# Mutating a minibinder against restriction endonuclease subunit S

Target, bacterial restriction endonuclease subunit S: MEQWKEYKLGDISNMKYGKLPPKQNNGSYPIWSGYRNVGFATTYNCRKGTIIVVARGVGGTGDVKISSEDCFLTNLSIAVELDNKICEPLYFYYKYKLSNLRYLDTGSAQSQITIDDLKRLSLKLPPLEEQKRITEILSSIDYKIELNRRINDNLMPTYYA

Starting binder: MSAAERRRRLENLRRELALLFYRFTWRRDNFGDDDDDDDDDDRALERFLDEVRDVLREYPDVL

Modelled complex:
Amino acid sequence: MEQWKEYKLGDISNMKYGKLPPKQNNGSYPIWSGYRNVGFATTYNCRKGTIIVVARGVGGTGDVKISSEDCFLTNLSIAVELDNKICEPLYFYYKYKLSNLRYLDTGSAQSQITIDDLKRLSLKLPPLEEQKRITEILSSIDYKIELNRRINDNLMPTYYA
Amino acid sequence: MSAAERRRRLENLRRELALLFYRFTWRRDNFGDDDDDDDDDDRALERFLDEVRDVLREYPDVL
């Protein structure tokens, strides 16, 4: 019985570029510019659990991240909304966390990955239940690391926020 | 164990598991059907899970 099927990412997702950030510091939605939190917006364009591919910028193009909360994503990144009946977002995140997607960069003078580049990505996926079994293990370790970091860091709150 | 040592061990665990998963998925993406028939798919999953369990056994103090 076949457990793994091959897909094109464009066939199992919807993708959108991020936008220029509003200048607001009084909202509740973090604004992510590549790897940096640059403020808080009153609106969001990226839901929790969305795959984020860094599309432009020095040193980060091709990195794959997953949003931990509803957020405002800047134009340095592409939001990839996966069909959750086919691909678990955490599975996709872990699959590309180490390898990243930098090899899709087509920019000769400036690093860049486009939505069209991402649409052509081929990937083999196991059944959704297998994806969930694997991600439950991997995410439990990430969660424990995050809790330990927050406990230690929260005893020394930032005074420069 | 200190908070710094615990963090270092947890980060090592995460790195080991990430490498195991990367190798597992890379093999599925890059080997052809004649190398990975139906028996190998089931064994590959079982082997991956066994390796995860082996790694976890080395970190009882941080789990």

All structures and outcomes here are computed predictions, not laboratory measurements.

1. What does F24M+T25G do? In the binder's first helix, F24 rests against target W4 and T25 against target K95. Result: The mutant ranks far worse than the starting design, which remains the parent sequence. No reliable complex emerges. Glycine may loosen the helix while giving up the K95 contact, but the two mutations are not tested separately.

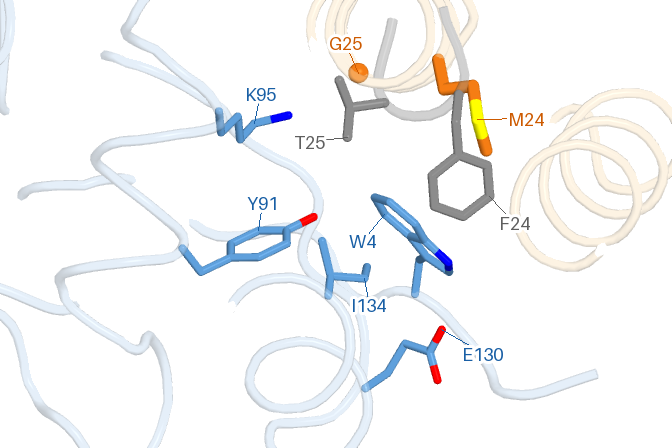
F24M+T25G near target W4 and K95, with old side chains in gray, new ones in orange and target residues in blue. Only one of the repeated predictions is pictured each time, with dashes for its possible hydrogen bonds; a bond that most other predictions lack is treated as absent in the text.

2. How does L10A+F21Q+L49I fare? On helix 1, L10 touches target K144, I145 and N148, while F21 sits among target Y91, Y94, K95, I134 and L138. On helix 2, L49 grazes target R133 and I137. Result: The calculation strongly disfavors it and cannot place the binder with confidence. Putting polar glutamine in a largely hydrophobic pocket is a plausible cause, as is shortening L10.

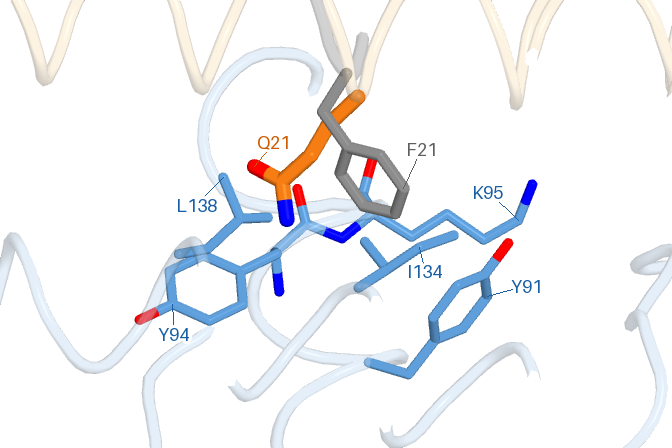
F21Q, overlaid on the parent's pose, among target Y91, Y94, K95, I134 and L138.

3. What happens with Y22D+L49F? Y22 in helix 1 lies against target S99, and L49 only just reaches target R133 and I137. Result: This mutant ranks far better and becomes the parent sequence. D22 contacts target L98, and F49 settles against target R133, I134 and I137. Binder L63 also picks up target K144, while binder L17 leaves target I141. The larger ring probably covers hydrophobic surface that leucine left open, though either mutation could drive the gain.

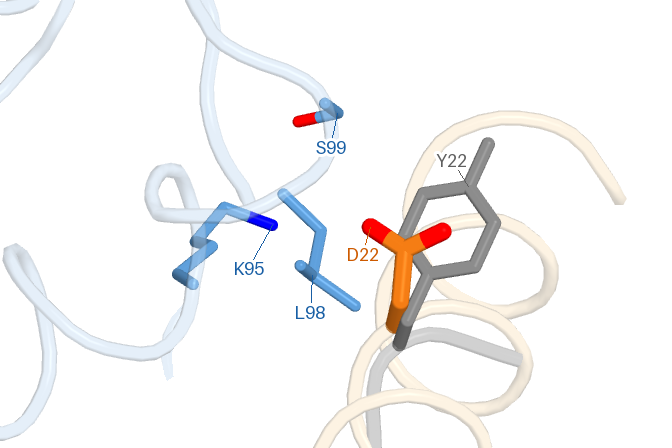
Y22D beside target K95, L98 and S99.

4. What about A3I+L10I, near the start of helix 1? A3 skims target N148 and N152, and L10 leans on target K144 and I145. Result: The pair is predicted to impair binding severely, leaving no dependable interface to inspect. Isoleucine branches closer to the backbone than leucine and may fit poorly at position 10, though A3I could also contribute.

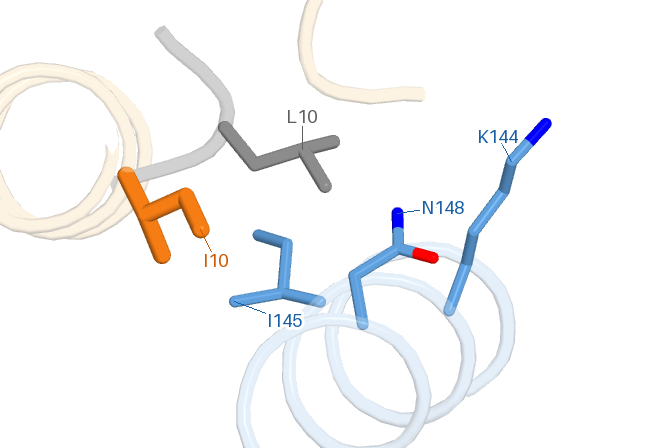
L10I beside target K144, I145 and N148.

5. How does R14S+V52I compare? R14 in helix 1 forms a salt bridge with target D142 and touches target I145, while V52 in helix 2 meets target I137. Result: It ranks far worse. S14 only brushes target K97, D142 and I145, and I52 makes marginal contact with target I137, L138 and I141. The binder's N-terminal end gains contacts with target N152, but binder L10, L13 and D29 each lose an interaction. The missing salt bridge is a likely cost, perhaps compounded by a shift of the helix.

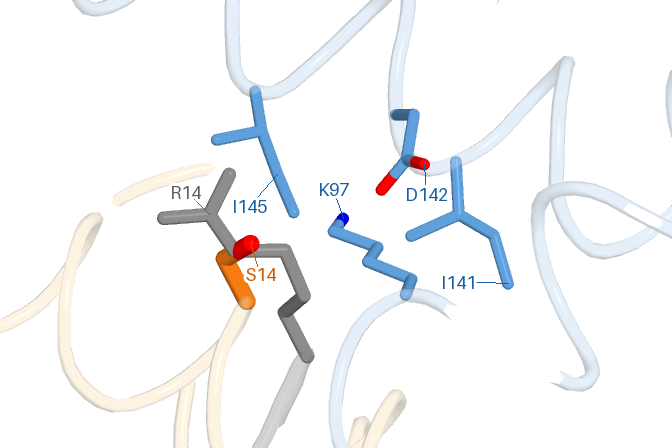
R14S near target K97, I141, D142 and I145.

6. What follows from R28N+V62F? R28, late in helix 1, touches target W4 and makes a backbone hydrogen bond with target K124. The binder's loop residue V62 sits at the fringe of target K144. Result: The mutant is strongly disfavored by the calculation. With no trustworthy complex, the contacts cannot tell us which mutation is responsible.

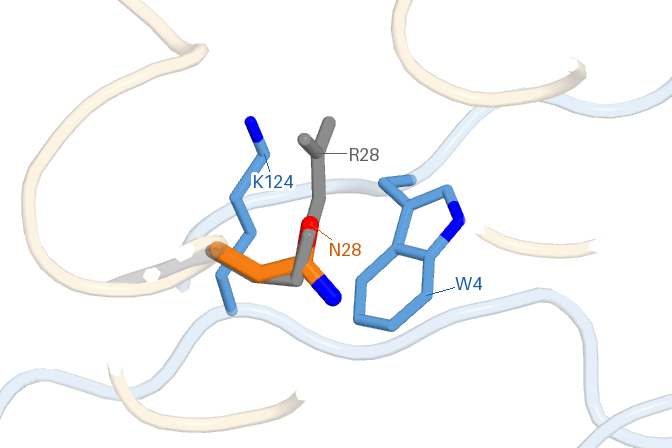
R28N beside target W4 and K124.

7. How does T25S+R28A rank? Both mutations shorten helix 1 side chains: T25 lies against target K95, and R28 engages target W4 and K124. Result: It ranks better and takes over as the parent sequence. S25 hydrogen-bonds to K95, including through a backbone bond. A28 keeps the W4 contact without the bond to K124, and binder L63 leaves target K144. The new bonding to K95 may outweigh these losses, but neither mutation can be credited alone.

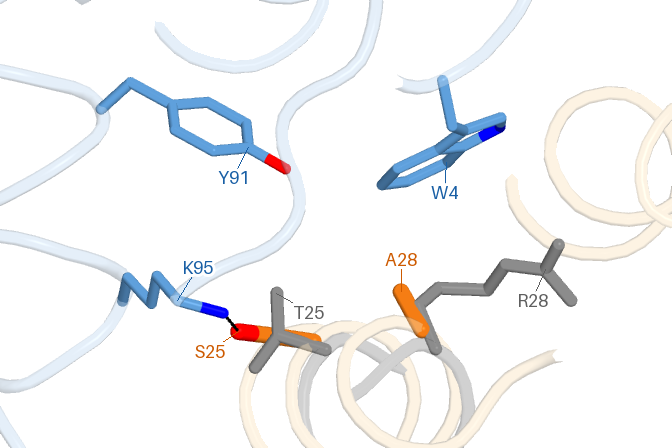
T25S+R28A with target W4, Y91 and K95.

8. Does E11A+D33Y matter? Both sites are peripheral: E11 in helix 1 grazes target I145, and D33 in the loop between the helices grazes target K124. Result: The calculation disfavors the pair. A11 stays marginal, Y33 finds no lasting partner, and binder S25 loses its backbone hydrogen bond with target K95. Removing a negative charge near K124 may be part of the cost.

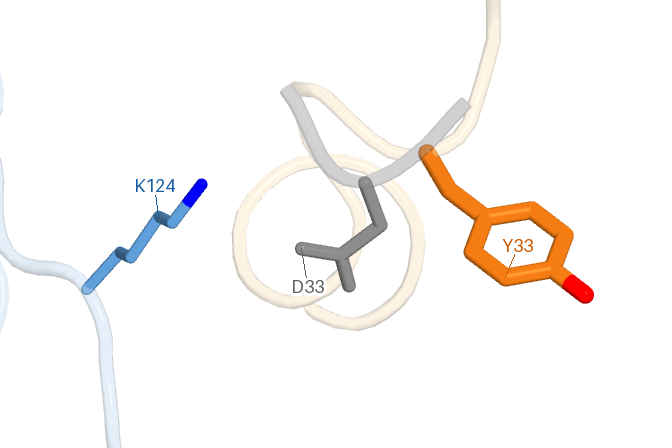
D33Y near target K124.

9. What is the effect of L10Y+F24P? L10 contacts target K144 and I145, and F24, farther along helix 1, contacts target W4. Result: This mutant ranks far worse, and its position on the target is uncertain. Proline lacks the backbone NH that a helix uses for hydrogen bonding and probably distorts helix 1. Tyrosine may also be too bulky at position 10.

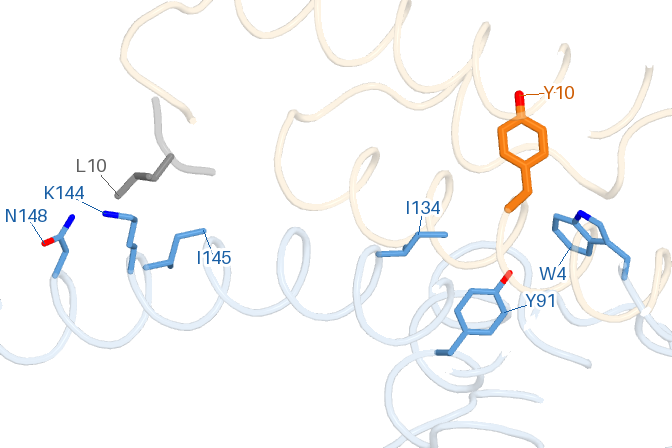
L10Y, overlaid on the parent's pose, with target residues including K144, I145 and N148.

10. Where does E11I+F49W land? E11 lightly touches target I145, while F49 covers target R133, I134 and I137. Result: The mutations are predicted to impair binding. W49 keeps those neighbors and adds a hydrogen bond to target E130, and I11 stays marginal. However, binder L45 loses target W4, and binder S25 loses its backbone bond with target K95. The bigger ring may nudge the binder out of place, so an added hydrogen bond need not mean a net gain.

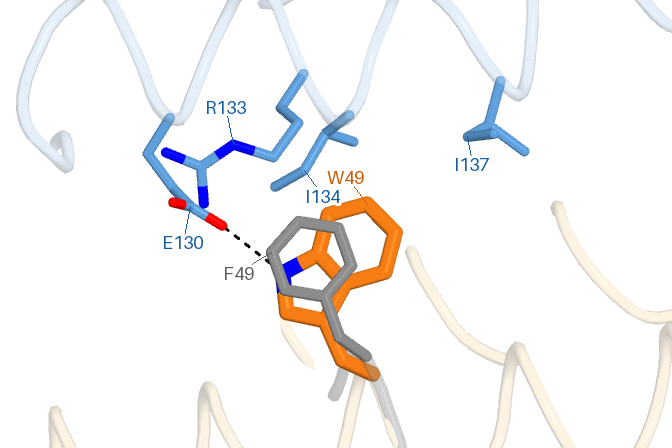
F49W among target E130, R133, I134 and I137.

11. What does L10F+N30G bring? L10 rests on target K144 and I145, and N30, at the end of helix 1, just reaches target K124. Result: The calculation heavily disfavors it and finds no convincing bound arrangement. Every substitution of L10 so far belongs to a far worse mutant, which suggests that leucine's shape matters. Each has had companions, though, and here glycine could fray the helix end.

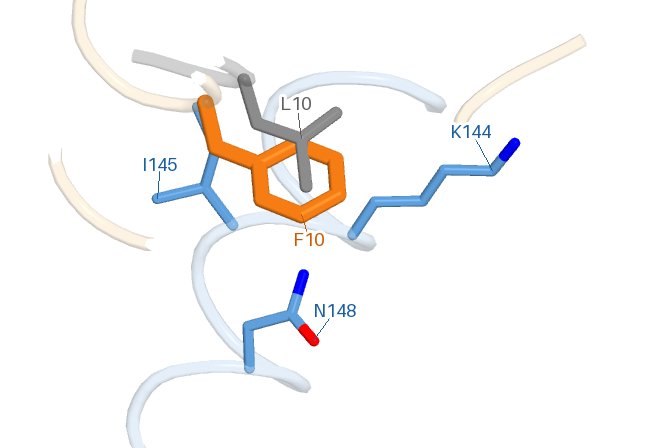
L10F beside target K144, I145 and N148.

12. How does E11P+D29E+F48M turn out? E11 skims target I145. D29 in helix 1 forms a salt bridge with target K95 and a hydrogen bond to the backbone of target K124, and F48 in helix 2 touches target I134. Result: It ranks far worse, with no reliable complex. A proline within helix 1 is the natural suspect, although the other mutations also alter contact residues.

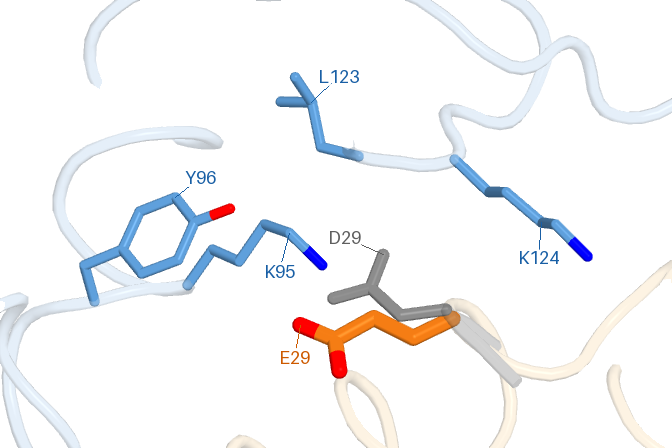
D29E, overlaid on the parent's pose, near target K95, Y96, L123 and K124.

13. What about E11R+L13A+A28R? Along helix 1, E11 grazes target I145, L13 presses on target I141, and A28 meets target W4. Result: A large impairment of binding is predicted, and the binder cannot be placed with any certainty. Alanine may be too short to preserve the hydrophobic contact with I141, but this mutant alone cannot separate that from the effect of the arginines.

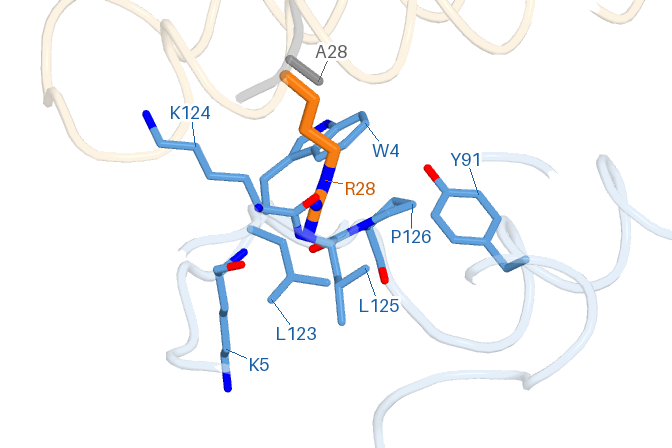
A28R, overlaid on the parent's pose, near target W4, K124 and P126.

14. What comes of A18L+L19E+F24M? In helix 1, A18 and L19 both contact target L98, and F24 contacts target W4. Result: The calculation favors this mutant, making it the new parent sequence. L18 reaches target Y94 and L138 as well as L98, E19 largely withdraws from L98, and M24 keeps W4. Binder D22 gains a hydrogen bond to target S99, while binder S25 loses its backbone bond with target K95. Fuller hydrophobic packing by L18 is a plausible explanation, though it is not tested alone.

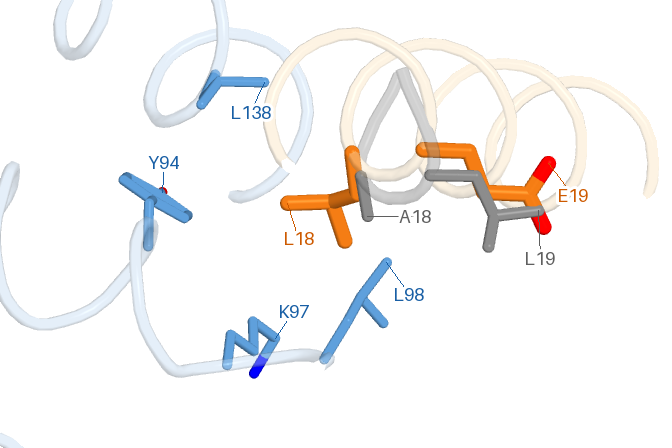
A18L+L19E with target Y94, K97, L98 and L138.

15. How does D22E+D29E+F49L perform? D22 touches target L98 and hydrogen-bonds to target S99, D29 links target K95 and the K124 backbone, and F49 covers target R133, I134 and I137. Result: It ranks worse. E22 and L49 make only glancing contacts. E29 keeps the salt bridge and touches K124 but loses the hydrogen bond. On helix 2, D41 and L45 lose interactions with target W4, and V52 leaves I137. The glutamates may be too long for these hydrogen bonds, and leucine too small for its patch.

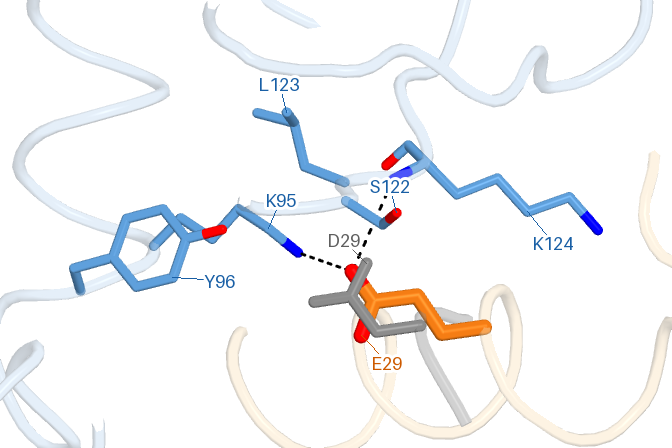
D29E near target K95, Y96, S122, L123 and K124.

16. What does E11Q+F49Q change? In this parent sequence, E11 rests against target I145, and F49 still covers target R133, I134 and I137. Result: The pair is disfavored by the calculation. Q11 only grazes I145, Q49 only grazes target E130 and R133, and binder V52 loses I137. Polar glutamine seems a poor substitute for a ring lying against isoleucines.

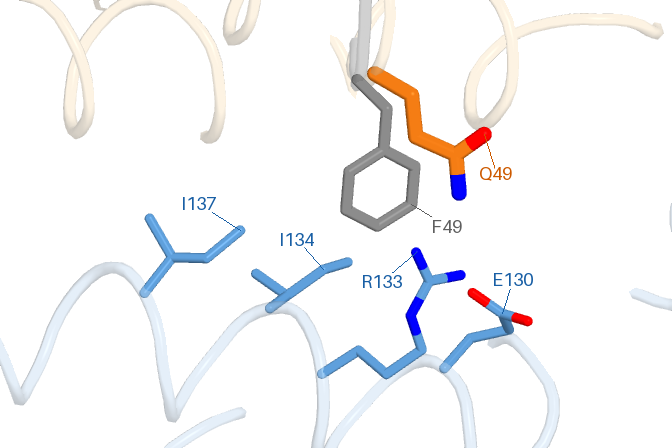
F49Q near target E130, R133, I134 and I137.

17. Where does E11R+A28R+D38P fall? E11 touches target I145, A28 touches target W4 and K124, and D38 in helix 2 sits near the like-charged target E2. Result: It ranks about the same, so the parent sequence stays. R11 skims I145, R28 keeps both neighbors but brings positive charge close to K124, and P38 has no stable contact. One repulsion may simply replace another. Tolerance of both arginines also points to L13A as the problem in mutant 13, although the backgrounds differ.

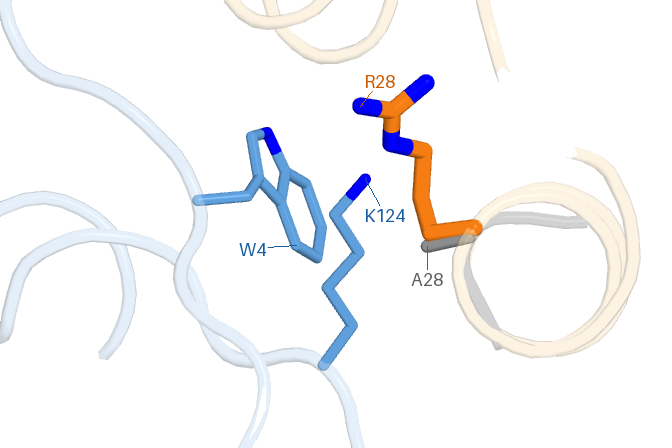
A28R beside target W4 and K124.

The best design is mutant 14, which ranks far better than the start and has a confidently predicted interface. It carries A18L+L19E+Y22D+F24M+T25S+R28A+L49F, accumulated through mutants 3, 7 and 14.

Final binder: MSAAERRRRLENLRRELLELFDRMSWRADNFGDDDDDDDDDDRALERFFDEVRDVLREYPDVL

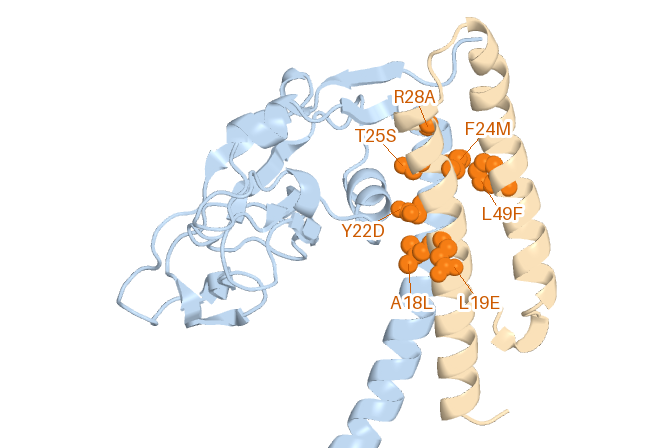
The final complex, with the target in pale blue, the binder in pale orange and side chains that differ from the start as orange spheres.

What does this target want from a binder? The predictions favor well-fitted hydrophobic side chains on both helices. On helix 1, L10 and L13 meet target I145 and I141, L18 spans target Y94, L98 and L138, and F21 occupies the pocket beside target Y91. On helix 2, F48, F49 and V52 cover target I134 and I137, and designs with phenylalanine at 49 outrank their counterparts with leucine, tryptophan or glutamine. Binder M24, A28 and L45 gather around target W4.

Around this core, the predictions favor polar side chains of suitable length: binder R14 paired with target D142, D22 with target S99, S25 and D29 with target K95, and acidic D33 and D41 with target K124. Binder positions 11 and 28 appear more forgiving.

The calculations argue against replacing binder L10, shrinking L13 or R14, making F21 or F49 polar, lengthening D22 and D29, or putting proline or glycine into helix 1. Because every mutant combines mutations, each of these single-position preferences remains an inference.